# A minibinder on the strand and helix surface of uridine phosphorylase

The surface covered by this 66-residue minibinder combined an exposed β-strand, the largely hydrophobic face of a neighboring helix and an acidic loop. It belonged to uridine phosphorylase from a Clostridiaceae bacterium.

Target sequence: MKIGDLVLVSGAVRDDGASKTYLDPIFPAVPNSELLFACVEAAKARGFSYHTGIARSHDSFYTDREEEIDAYWSKRGVLGADMETAALYTIGHLRGIRTMSILNNVVAYETDTLEAISSYVDGESAAMLGEEHEIFVALDAFQRILRQA

Starting binder: GKDKRIIIKLKNPSDDPADRRKPILAWGDDELTLVIYGPNPEEAKEEIKELVKEKLKDYDVEVIVN

Predicted complex (target, then binder):
Amino acid sequence: MKIGDLVLVSGAVRDDGASKTYLDPIFPAVPNSELLFACVEAAKARGFSYHTGIARSHDSFYTDREEEIDAYWSKRGVLGADMETAALYTIGHLRGIRTMSILNNVVAYETDTLEAISSYVDGESAAMLGEEHEIFVALDAFQRILRQA
Amino acid sequence: GKDKRIIIKLKNPSDDPADRRKPILAWGDDELTLVIYGPNPEEAKEEIKELVKEKLKDYDVEVIVN
Repeated sequence: MKIGDLVLVSGAVRDDGASKTYLDPIFPAVPNSELLFACVEAAKARGFSYHTGIARSHDSFYTDREEEIDAYWSKRGVLGADMETAALYTIGHLRGIRTMSILNNVVAYETDTLEAISSYVDGESAAMLGEEHEIFVALDAFQRILRQA
Repeated sequence: GKDKRIIIKLKNPSDDPADRRKPILAWGDDELTLVIYGPNPEEAKEEIKELVKEKLKDYDVEVIVN
């Protein structure tokens, strides 16, 4: 997985306090399947580099254990991290709102500092392309939903 | 199928300096909402409006900074 790749979040690890306020953490944080499929088809149609899978939502912005935590979850197949998706999926479900989250991979689950620095230089361009790609995928997904109805 | 309103909300989700834009799609009864979390939402607004003019010109679209 490379900087600028999209992560189409098919499930969120609920490592955040916000989602736990609303629902027991054993309950899965998942997107609406129709929105997920529309995003997958949009990314495919555009030829964008993407991965569908699990991301982790957390409360910790800075931690002394960041590399250890990233390695732990990466070893268990987690593709990315943010601070919002688990809560949005959980709250959306309880409110009857269909939700879907797209992440732009700006930091791989790797511990190589040289990779992070190299990604900063080349990856500013790749991360900016990923930002455009995720927006294009989101807008295309809405067009697909609107055309199907 | 084309009678839903589209709302695009631009938000800064947190103080995470590593954050990039993170689109969240929501599908409600009467609207499709795209929430874009990321730094500098006021600066992003004009960029998003240009994309919308090209891709969603046939729909009723509102772009908001929250």

All structures and effects described here were computed, by predicting each complex and assessing its interface, and none was measured. Each candidate was made from the best design so far, the current lead, and compared with it.

## The binder's sheet

The first candidate was I6T/D19L/L25F. Binder Ile6 had touched target Phe142, and Asp19 lay near the like-charged target Glu84. Leu25 paired its backbone with target Met100 and nestled among the target's Leu35, Ile102, Ala138 and Phe142. By the model, this candidate was less likely to bind, and it was dropped. The binder shifted, Thr6 hydrogen-bonded to target Arg98, Leu19 found no steady partner, and Phe25 lost the backbone pairing. The ring may have been too bulky for that site, although its effect was not isolated.

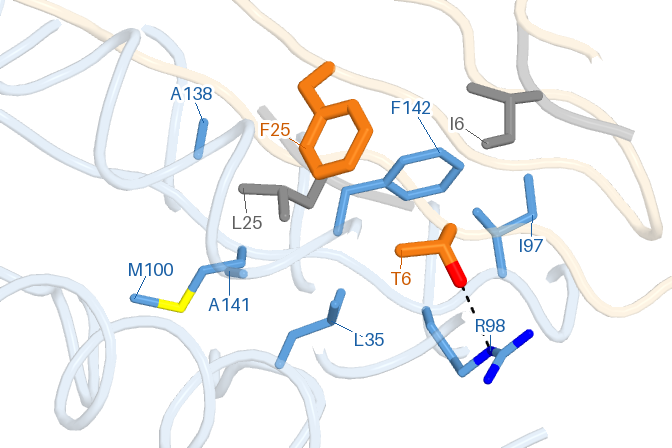
L25F and I6T near target Leu35, Arg98, Met100 and Phe142, with old side chains gray, new ones orange and target residues blue. The close-ups each come from a single predicted structure, whose polar contacts are dashed; the text counts only contacts that most of the models share.

G28D replaced a glycine in the binder's second strand that only grazed target Arg98. The model judged the result far more likely to bind, making it the current lead. Asp28 packed against target Ile97. One added contact hardly explained so large a gain, though replacing a flexible glycine may also have steadied the strand.

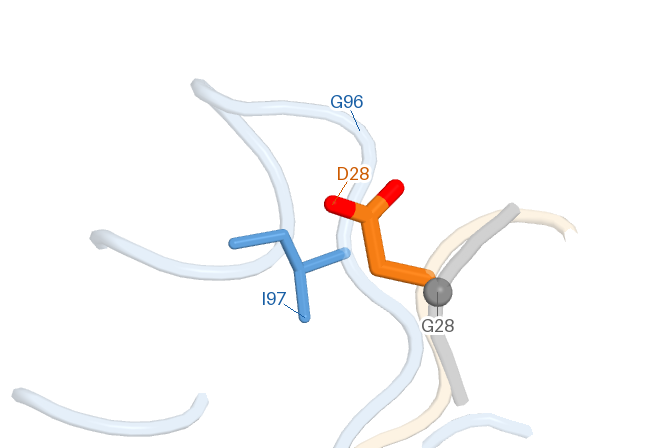
G28D beside target Gly96 and Ile97.

## The long loop and the end of the helix

In R21T/K55Q, both original residues had formed salt bridges: binder Arg21 with target Glu84, and Lys55 with target Asp140. Lys55 also sat near the positive target Arg46. The predicted likelihood of binding scarcely moved, and the lead stayed. Thr21 made no steady contact, while Gln55 hydrogen-bonded to target Asp140 and Gln143, perhaps offsetting the lost bridges.

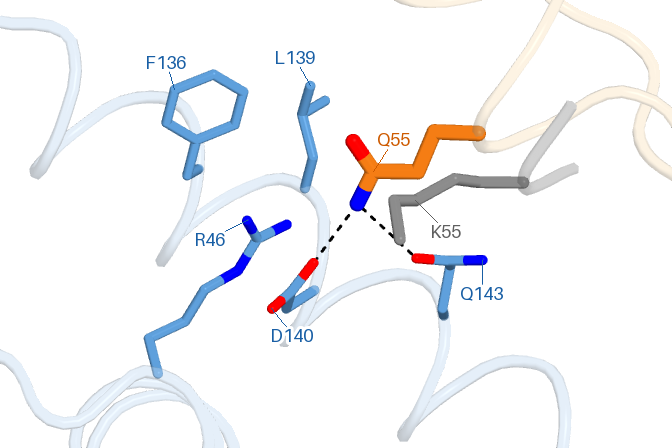
K55Q among target Arg46, Asp140 and Gln143.

R20F/K55T changed the same helical lysine together with binder Arg20, a loop residue without a steady partner. This candidate was more likely to bind, by the model, and became the current lead. Phe20 reached target Tyr120, and Thr55 packed against target Leu139, Asp140 and Gln143. Added packing at either position could have been responsible. Relief of repulsion from target Arg46 was a less convincing explanation alone, since glutamine had also removed the charge.

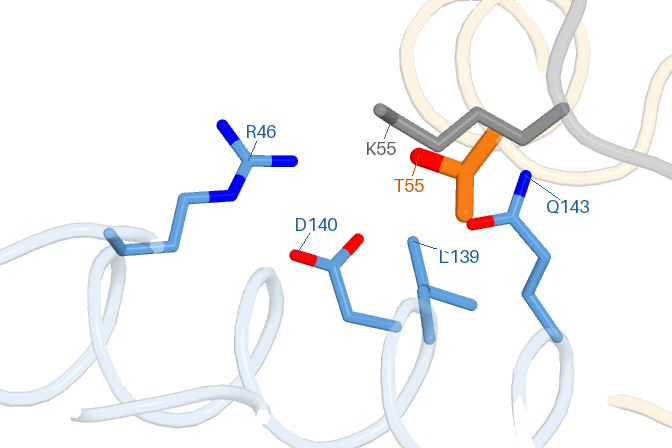
K55T with target Arg46, Leu139, Asp140 and Gln143.

Y37N altered a tyrosine in the binder's third strand that hydrogen-bonded to target Glu84. The model saw little difference, so the lead was retained. The shorter Asn37 had no steady contact, suggesting that the bond had contributed little.

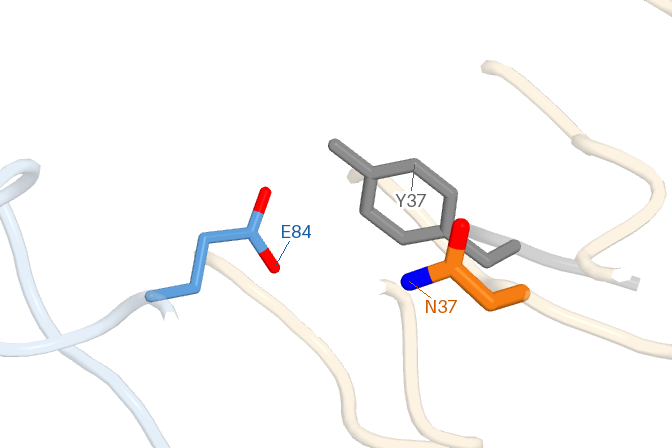
Y37N near target Glu84.

Next came P23W/L56I. Binder Pro23 had rested on target Ile102 and Glu134, with a backbone hydrogen bond to the former, and Leu56 had touched target Gln143. Binding became far less likely in the model, and the pair was discarded. Trp23 kept the backbone bond and contacted target Glu134 and Ile135, while Ile56 added target Leu139 and Phe142. However, the binder moved, and its Lys4 and Ile6 left target Leu146. A large indole in place of a compact, rigid proline may have forced that movement.

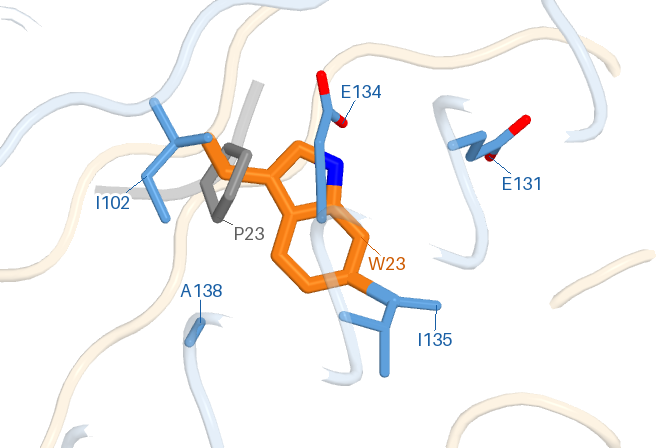
P23W beside target Ile102, Glu134 and Ile135.

D16M replaced a binder loop aspartate that packed on target Met83 and hydrogen-bonded to its backbone. The candidate was about as likely to bind as the current lead, by the model, and was not kept. Met16 merely brushed target Glu84 and nearby loop contacts disappeared, so these interactions appeared dispensable.

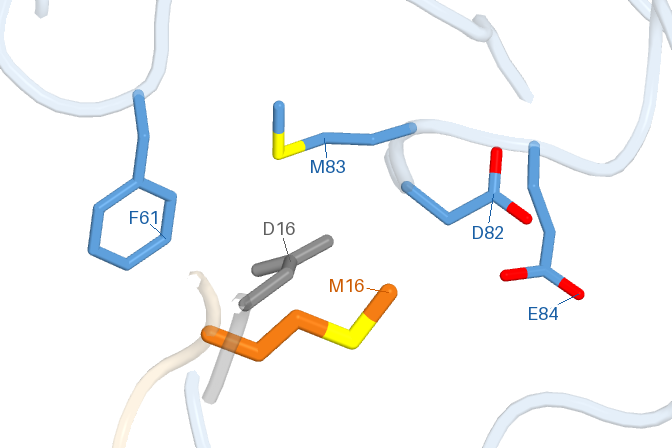
D16M near target Phe61, Met83 and Glu84.

T55S/L56I acted where binder Thr55 lay against target Leu139, Asp140 and Gln143, and Leu56 against that same glutamine. The prediction was essentially unchanged, as was the lead. Ser55 hydrogen-bonded to target Asp140 and Gln143, and both new residues touched target Leu139. The tolerance of Ile56 here pointed toward Trp23 as the cause of the earlier large loss.

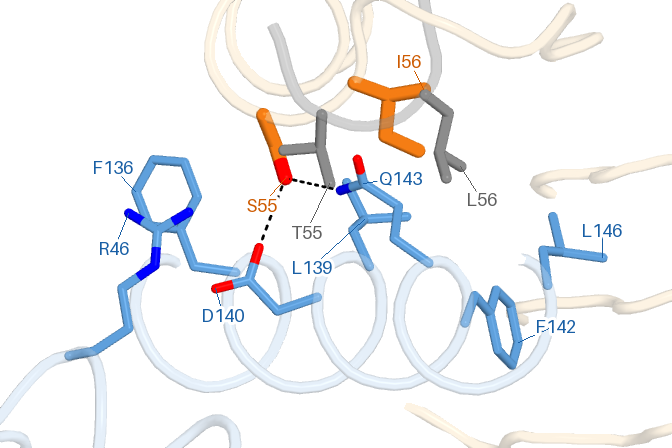
T55S and L56I against target Leu139, Asp140 and Gln143.

## The margins of the interface

E43K reversed the charge of a binder helix residue with no steady target contact. By the model, binding was neither more nor less likely, and the replacement was left behind. Lys43 also found no partner, probably leaving its charge little to act on.

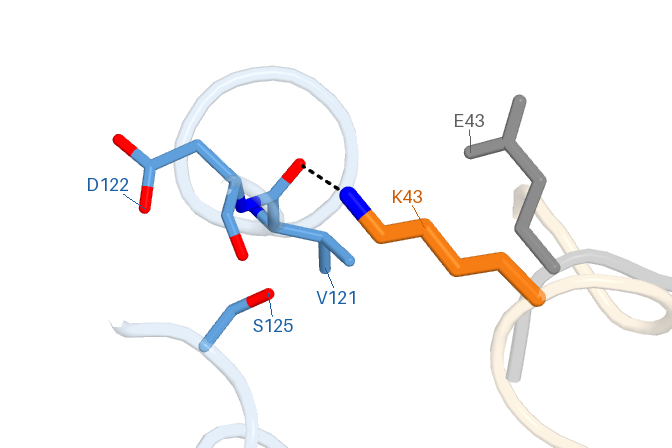
E43K near target Val121, Asp122 and Ser125, with the old binder laid onto the new pose.

F20W/K22Y involved binder Phe20, which touched target Tyr120, and Lys22, which bridged to target Asp82 and Glu84 and packed on target Leu103. The model rated it level with the current lead, which remained. Trp20 only skimmed the target tyrosine, while Tyr22 kept the leucine contact and hydrogen-bonded to the backbone of target Asn104. That bond may have compensated for the salt bridges.

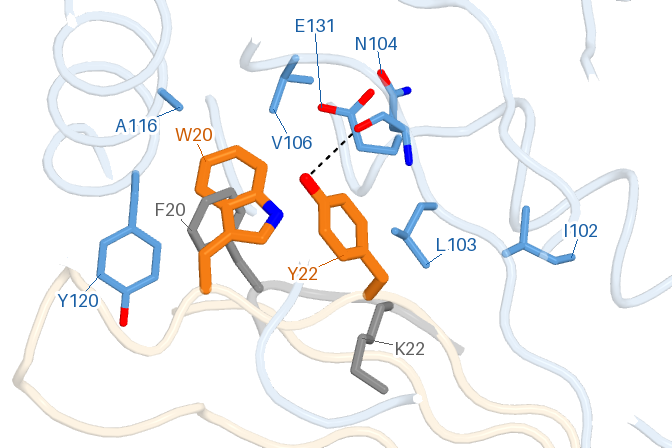
K22Y and F20W near target Leu103, Asn104 and Tyr120.

## The paired strand and its surroundings

K4V/D19N/W27D changed three sites. Binder Lys4 had touched target Leu146, and Asp19 target Glu84. Trp27 had covered target Glu34, Leu35, Arg98 and Ile145 while pairing its backbone with the arginine. This candidate was far less likely to bind, according to the model, and was rejected. Val4 retained its contact, Asn19 barely reached the target's acidic loop, and Asp27 kept the backbone pairing and formed a salt bridge with target Arg98. Lost aromatic packing was one possible cause, but the three effects could not be separated.

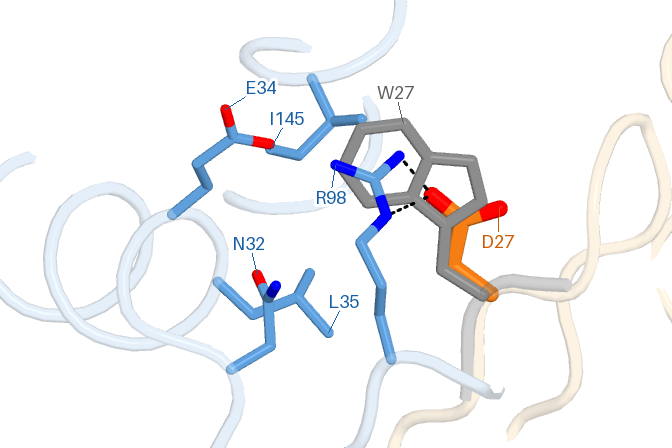
W27D among target Glu34, Leu35, Arg98 and Ile145.

L25M returned to the binder leucine lodged between target Met100, Ile102, Leu35, Ala138 and Phe142. Its modelled chance of binding matched that of the current lead, and leucine stayed. Met25 preserved the backbone pairing and much of the packing, and reached target Cys39. A flexible aliphatic chain seemed to fit where the rigid phenyl ring had not.

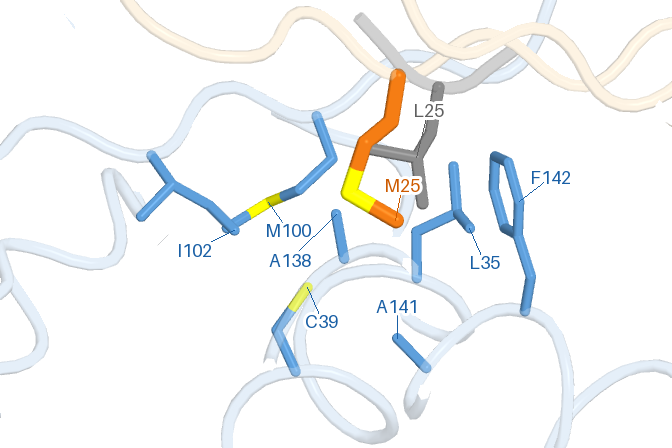
L25M among target Cys39, Met100, Ala138 and Phe142.

R21K/K22S/L51M combined loop and helix replacements. In the current lead, binder Arg21 bridged to target Glu131, Lys22 bridged to target Asp82 and Glu84, and Leu51 touched target Phe136. The model found the candidate more likely to bind, and it took over as lead. Lys21 packed on target Glu84, Ser22 hydrogen-bonded to the backbone of target Ile102, and Met51 spread across target Glu132, Ile135 and Phe136. Binder Glu54 also gained a salt bridge with target Arg46, while Phe20 left target Tyr120. Broader helix packing and the new backbone contact plausibly outweighed the losses, although no single replacement could be credited.

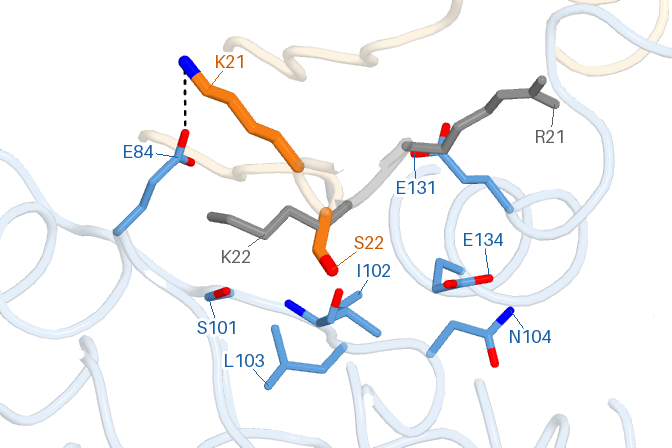
K22S and R21K near target Glu84, Ile102, Leu103 and Glu131.

W27D was then tried alone, with binder Trp27 still covering target Glu34, Leu35, Arg98 and Ile145. The predicted likelihood of binding held roughly steady, and tryptophan was retained. Asp27 kept the backbone pairing, and both it and binder Asp29 formed salt bridges with target Arg98, perhaps making up for the lost packing. The earlier large loss therefore probably involved the accompanying replacements or the different background.

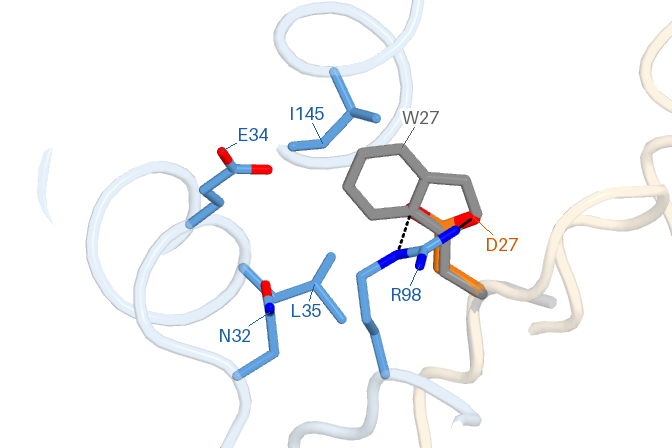
W27D beside target Leu35, Arg98 and Ile145.

A26N enlarged a binder strand residue that lightly touched target Ile97, Arg98 and Phe142. No appreciable change emerged from the model, so alanine remained. Asn26 packed on target Ile97, a contact that apparently added little.

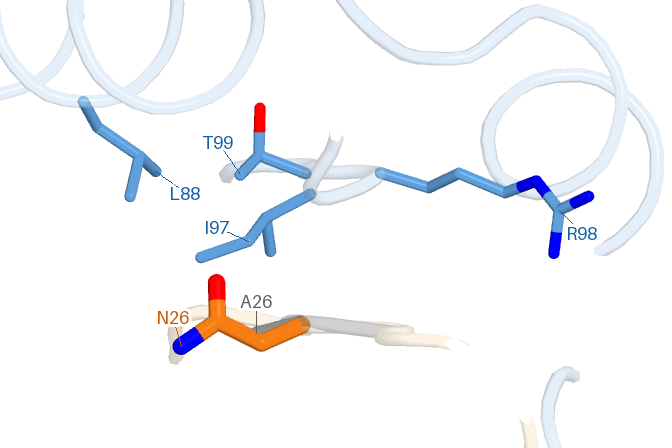
A26N near target Ile97, Arg98 and Thr99.

## The face of the binder's helix

E47Q neutralized a binder glutamate close to target Glu132. By the model, the candidate was no more or less likely to bind, and the lead stood. Gln47 made no steady contact, suggesting that any repulsion had been weak.

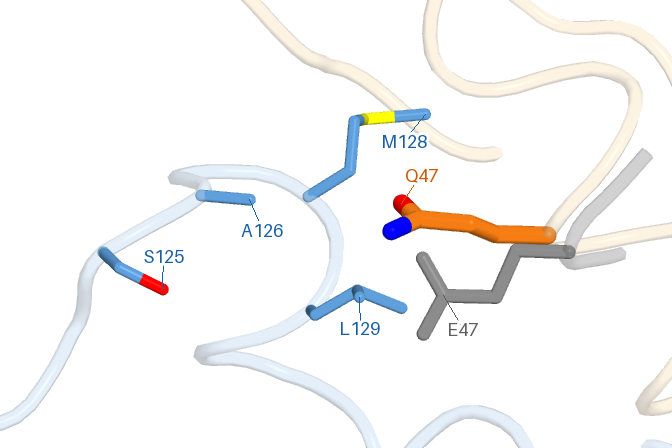
E47Q near target Ser125, Met128 and Leu129.

V52I lengthened the binder valine that rested on target Leu139. Predicted binding stayed much the same, and valine was kept. Ile52 only glanced off the target leucine, so the extra carbon seemed to supply no useful packing.

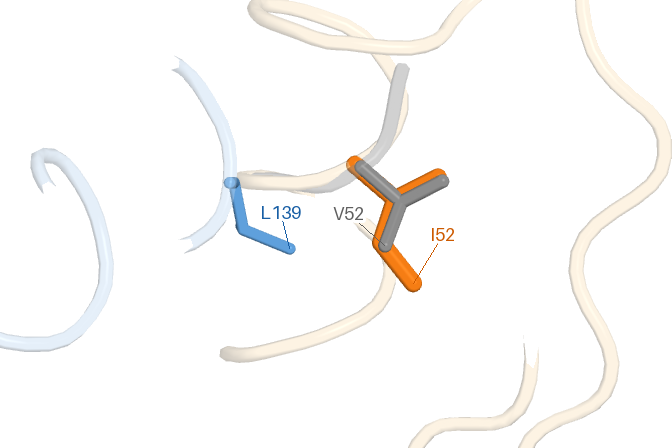
V52I beside target Leu139.

In A44S/I48L, binder Ala44 had packed on target Met128, and Ile48 on target Ile135. The model made this pair less likely to bind, and it was set aside. Ser44 lost its contact, while Leu48 kept its own. Farther along the helix, binder Val52 left target Leu139 and Glu54 lost its bridge to target Arg46. Either the added polarity or the altered branching could have unsettled the helix.

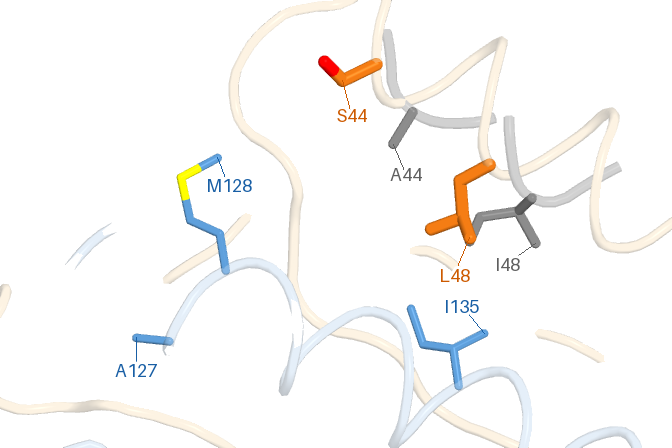
I48L and A44S near target Met128 and Ile135.

## The resulting interface

The best design overall carried R20F/R21K/K22S/G28D/L51M/K55T. Its interface was confidently predicted, and by the model it was far more likely to bind than the starting binder.

Final binder: GKDKRIIIKLKNPSDDPADFKSPILAWDDDELTLVIYGPNPEEAKEEIKEMVKETLKDYDVEVIVN

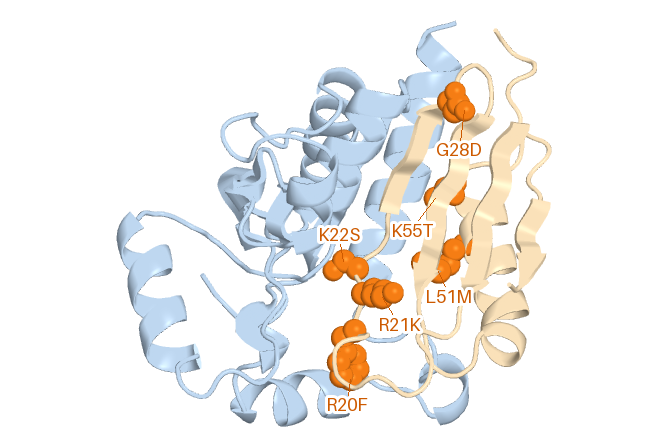
The final complex, with the target pale blue, the binder pale orange and side chains that differ from the start as orange spheres.

The predictions favored a binder strand paired with target Arg98 and Met100, with leucine or methionine at binder position 25 and compact proline at 23. Position 27 accepted either tryptophan for packing or, in the best design, aspartate for a salt bridge. Aspartate in place of glycine at 28 gave the largest gain.

Along the target helix, the predictions favored nonpolar cover. Binder Ala44, Ile48, Met51 and Val52 met target Met128, Ile135, Phe136 and Leu139, while the binder's Leu32 and Leu34, never varied, covered target Phe142. Small hydroxyl side chains suited binder position 55 beside target Gln143, and serine at 22 reached the target backbone.

Adjusting peripheral charges offered little predicted benefit. The changes to avoid, each seen only in combinations, were bulky aromatics at binder positions 23 and 25, the A44S/I48L pair and the K4V/D19N/W27D set.